A binder for this site on bacterial 3-isopropylmalate dehydratase faces a problem of mixed chemistry. The surface is assembled from strands, helices and loops, and it places nonpolar side chains among charged and polar ones. Covering the nonpolar groups releases water, which is generally favorable, but any polar group buried along with them needs a new partner.

Target sequence: MRDIAVDAVFVGSCTNGRIEDLRVVADILRGRKVAEGVQMLVVPGSMRVRAQAESEGLGQIFTAAGAQWRQAGCSMCLGMNPDQLSPGQRCASTSNRNFEGRQGKGGRTHLVSPAVAAATAVRGKLSSPADLNS

Starting binder, a 122-residue nanobody: AVQLQASGGGFVQPGGSLRLSCAASGFHMMMGANGWFRQAPGKEREFVSYIFIDTHRQYYEDSVKGRFTISRDNSKNTVYLQMNSLRAEDTATYYCAAYDSLSGRSPTYQYWGQGTQVTVSS

All structures and binding outcomes described here are computed, not measured. Residues are numbered sequentially along each chain, without an antibody numbering scheme.

In the starting model, the binder's CDR2 loop lies against target residues N16, R18, D21 and L111 to S113. CDR3 meets the target's F99, H110 and L111, while CDR1 reaches its V116, S127 and S128. Each mutant is compared with the parent sequence, meaning the best design up to that point.

## G104D

G104D, in CDR3, registers as a predicted gain in affinity and is carried forward. The glycine only grazes target I4 and H110, whereas the aspartate forms a salt bridge with R90 on a target strand. The gain plausibly comes from placing a carboxylate near a positive charge where there was no side chain before.

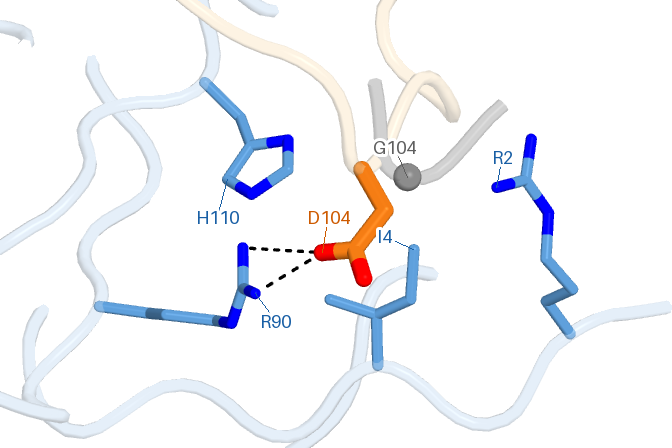
G104D near target R2, I4, R90 and H110, with the old side chain in gray, the new one in orange and target residues in blue. These views use one predicted model apiece and draw its polar contacts as dashes; the text goes by what most predictions agree on, which may be fewer bonds.

## R57K

In the model, R57K in CDR2 renders the binder far less sticky toward the target, so the parent sequence stands. The arginine packs against target R18 and D21, forming a salt bridge with D21 while lying close to the like charge of R18. Lysine retains the positive charge, yet the mutant cannot be placed reliably on the target. The contacts do not explain so large an effect.

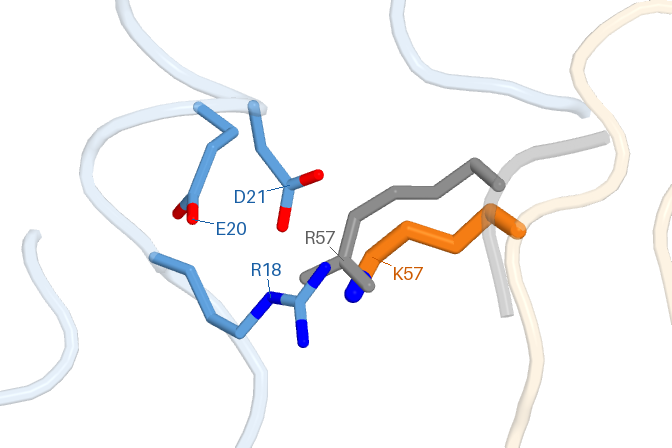
R57K beside target R18, E20 and D21.

## Y59W

The predicted affinity of the Y59W mutant sinks far below that of the parent sequence, and tyrosine is retained. This CDR2 residue makes only glancing contact with target D21, T94 and P114, and tryptophan yields no trustworthy bound arrangement. The larger indole may not fit the available space.

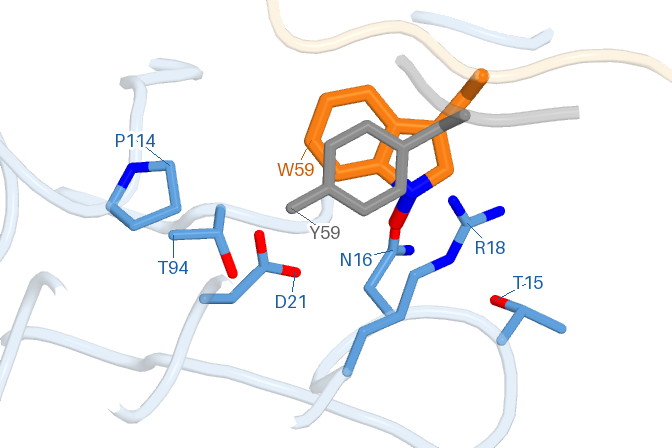
Y59W with target N16, R18, D21, T94 and P114.

## L102W

L102W, in CDR3, is flagged as a computed affinity gain and joins G104D in the parent sequence. Leucine rests on target L126 alone. Tryptophan spreads across target M1, V116, L126 and S127 and adds a backbone hydrogen bond to target R2. Binder M31 gives up its packing on target V116 and S128, but the broad ring appears to bury enough surface to outweigh that loss.

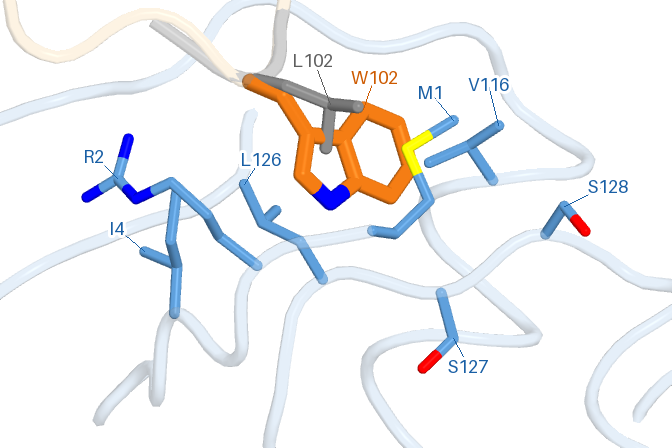
L102W among target M1, R2, V116, L126 and S127.

## Y99T

Y99T, in CDR3, is expected to make the binder cling far less well and is set aside. The tyrosine lies against target F99 and L111 and hydrogen-bonds to the L111 backbone. With threonine, no convincing complex emerges. Threonine also carries a hydroxyl, but it is probably too short to reach the strand and has no ring to cover it.

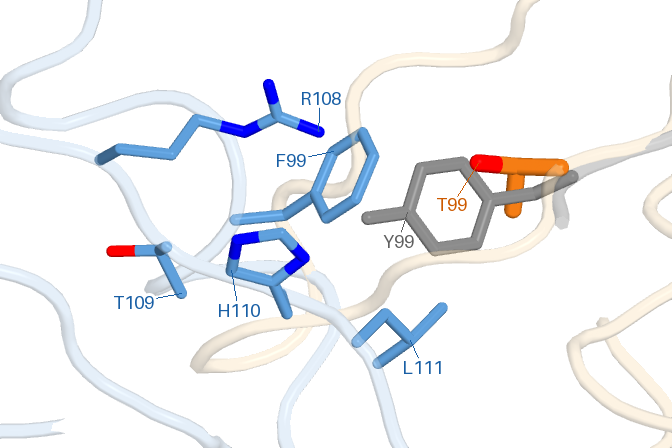
Y99T laid onto the parent's pose, with target F99, H110 and L111.

## R57A

The R57A mutant's modelled affinity rises above that of the parent sequence, and the change is kept. The arginine's salt bridge to target D21 and its hydrogen bond to the backbone of target N16 disappear, as does its close approach to the positive target R18. Alanine merely brushes target R18, D21 and P114.

The neighboring CDR2 residues gain contacts: Y50 hydrogen-bonds to target N16, F52 packs against target T94, and Y59 hydrogen-bonds to target D21. In CDR3, S103 and S106 lose backbone hydrogen bonds to target R108. Relief of charge repulsion and a closer seating of CDR2 may together be worth more than the lost bonds.

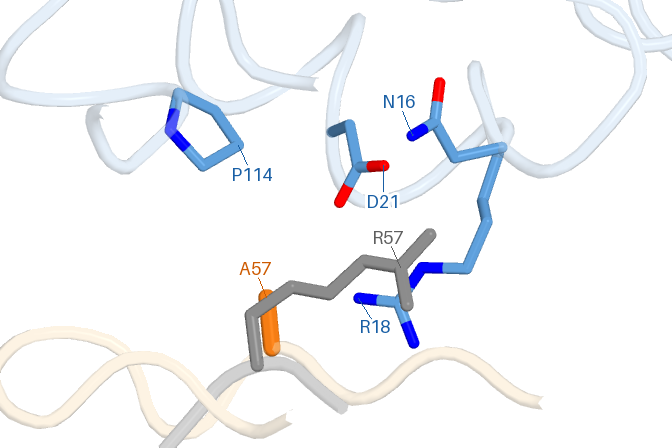
R57A with target N16, R18, D21 and P114.

## P107Y

P107Y, in CDR3, comes out as roughly neutral for predicted affinity and is not adopted. Proline lightly touches target N96 and Q103. The tyrosine forms a hydrogen bond between its backbone and that of target E100, while binder D104 loses its salt bridge with target R90. The two effects may cancel.

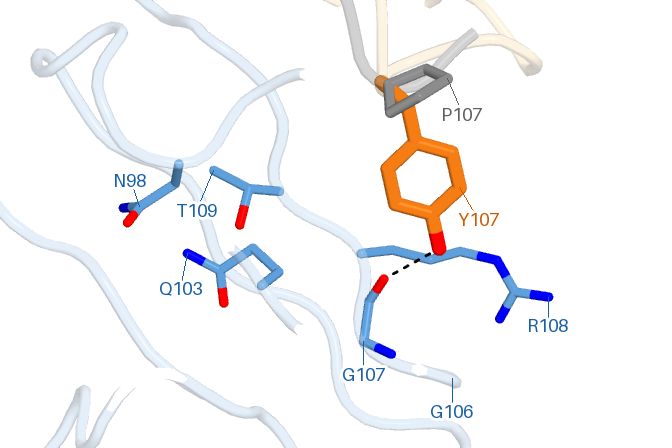
P107Y near target N98, Q103, R108 and T109.

## D54S

By prediction, D54S in CDR2 leaves the binder with a far weaker hold on the target, so aspartate stays. The aspartate hydrogen-bonds to target S113, whereas serine keeps no consistent contact. S113 immediately precedes a helix, and helix amino termini generally favor nearby negative charge, so serine may lack both the reach and the charge this spot prefers.

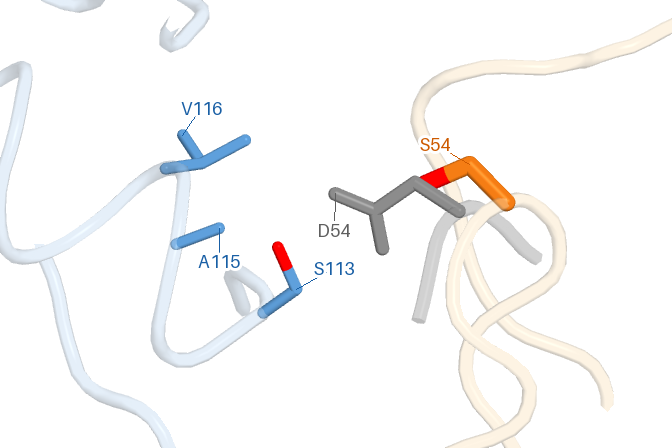
D54S beside target S113, A115 and V116.

## Y59I

The computed affinity of the Y59I mutant falls below that of the parent sequence, and the change is dropped. Binder Y59 now packs against target N16, R18 and D21 and hydrogen-bonds to D21. Isoleucine keeps only the N16 contact.

Elsewhere, binder Y50 loses its hydrogen bond to target N16, and binder W102 loses contact with target I4. New packing of binder F47 on target E100 and of binder A57 on target P114 apparently does not compensate. Together with Y59W, this suggests a site matched to the size and hydroxyl of tyrosine.

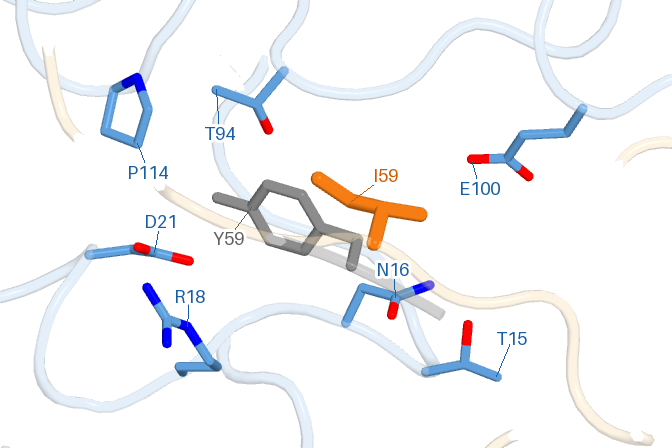
Y59I with target N16, R18, D21, E100 and P114.

## Y99S

Y99S is flagged as a large predicted loss of affinity and is not retained. In the current parent, the tyrosine covers target H110 and L111 and still bonds to the L111 backbone. The serine mutant has no dependable binding mode. As with threonine, a hydroxyl on a short side chain seems unable to replace one held out on an aromatic ring.

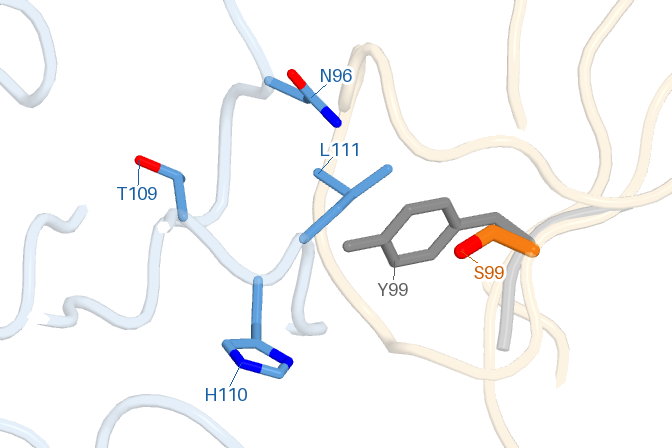
Y99S superposed on the parent's pose, with target N96, T109, H110 and L111.

## W102L

W102L, which restores the starting residue, makes the modelled binder less sticky, so tryptophan remains. The indole contacts target M1, I4, V116, L126 and S127, but leucine reaches only M1 and L126. The backbone hydrogen bond to target R2 is lost, along with a salt bridge from binder D104 to the same arginine. The result agrees with L102W and implies that breadth matters here as well as hydrophobicity.

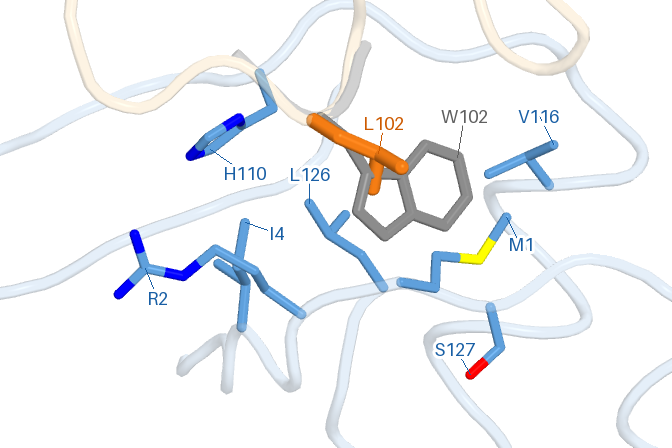
W102L among target M1, R2, I4, V116, L126 and S127.

## D54T

The D54T mutant's expected affinity drops far below that of the parent sequence, which is left unchanged. Aspartate supplies the hydrogen bond to target S113, and with threonine the binder finds no well-defined position. Two small neutral alcohols have now fared poorly here, which points to the carboxylate as the important feature.

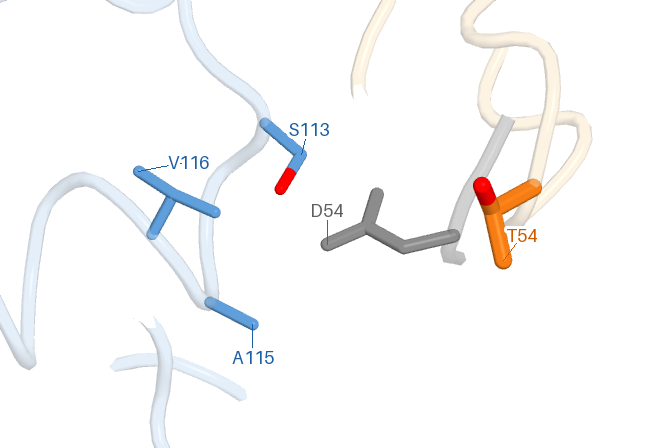
D54T beside target S113, A115 and V116.

## F52S

F52S, in CDR2, registers as a severe computed loss of affinity and is discarded. The phenylalanine ring lies across target T94 and the stretch from L111 to P114. Serine gives no credible complex, probably because a small polar group leaves this central patch uncovered.

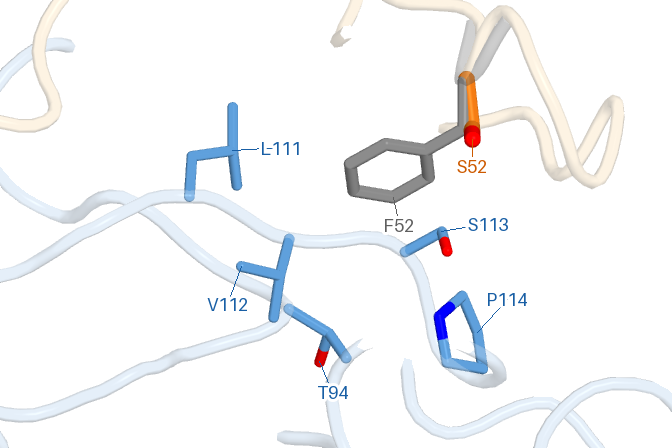
F52S laid onto the parent's pose, with target T94 and L111 to P114.

## A57E

A57E is predicted to loosen the binder's grip, so alanine is kept. Where alanine scarcely meets the target, glutamate forms a salt bridge with target R18 and packs against target P114, but it also approaches the negative target D21. This mirrors the difficulty with arginine: beside a pair of opposite charges, a side chain attracted to one is likely to be repelled by the other.

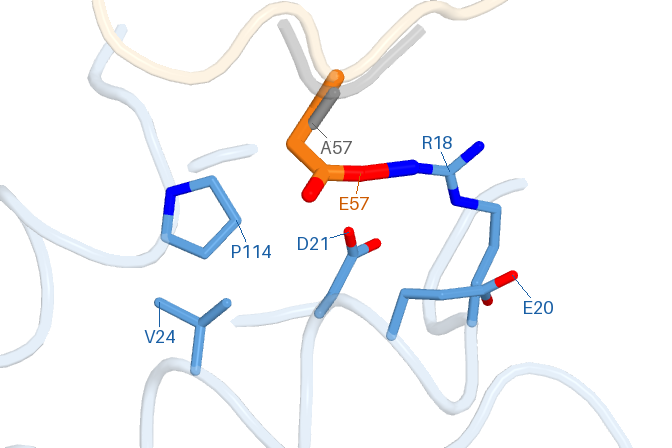
A57E with target R18, E20, D21 and P114.

## Y50W

The predicted affinity of the Y50W mutant lies below that of the parent sequence, and tyrosine stays at this CDR2 position. The tyrosine hydrogen-bonds to target N16 and to the backbone of target T94. Tryptophan exchanges these bonds for packing on target L111, while binder A57 gains contact with target P114 and binder W102 loses it with target I4. Added nonpolar contact seems a poor substitute for well-placed hydrogen bonds.

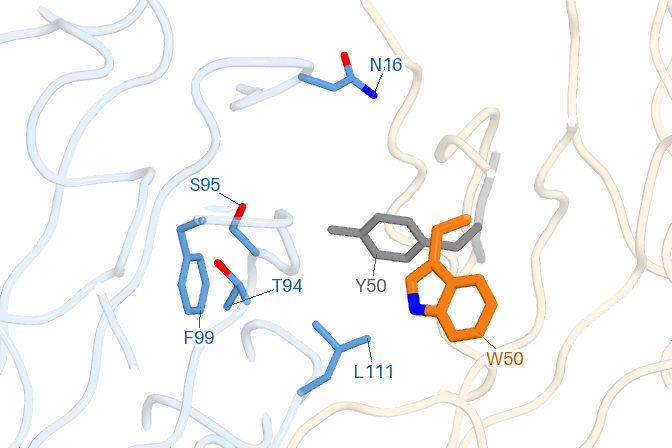
Y50W near target N16, T94, F99 and L111.

## The resulting design

The best design of the series is G104D+L102W+R57A. It is predicted to bind far better than the starting sequence, although its interface is modelled with only moderate confidence.

Final sequence: AVQLQASGGGFVQPGGSLRLSCAASGFHMMMGANGWFRQAPGKEREFVSYIFIDTHAQYYEDSVKGRFTISRDNSKNTVYLQMNSLRAEDTATYYCAAYDSWSDRSPTYQYWGQGTQVTVSS

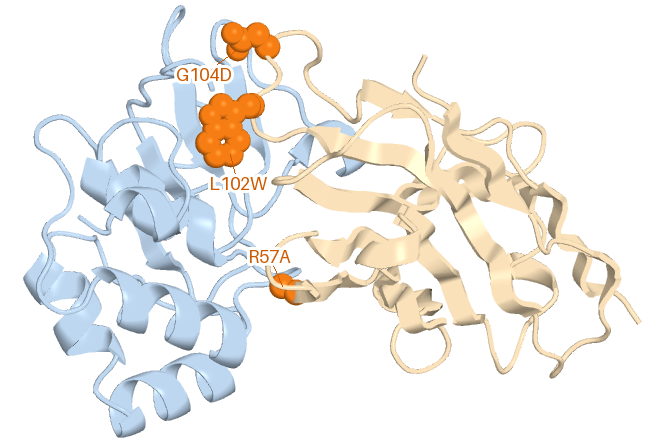
The whole final complex, with the target in pale blue, the binder in pale orange and side chains that differ from the start as orange spheres.

The predictions favor an aromatic core over target H110 to P114, supplied by binder F52 and Y99, with the carboxylate of binder D54 beside target S113. Binder S101 adds hydrogen bonds along the target strand, and tyrosines at binder positions 50 and 59 suit the polar groups of target N16, D21 and T94. In CDR3, the models prefer a broad tryptophan at 102 for the nonpolar patch around target V116 and L126, and an aspartate at 104 for target R2, R90 and R108.

The same predictions argue against small alcohols at binder positions 52, 54 and 99, tryptophan at 50 or 59, and isoleucine at 59. At binder position 57, which faces both target R18 and D21, they favor a small, uncharged side chain over a charge of either sign.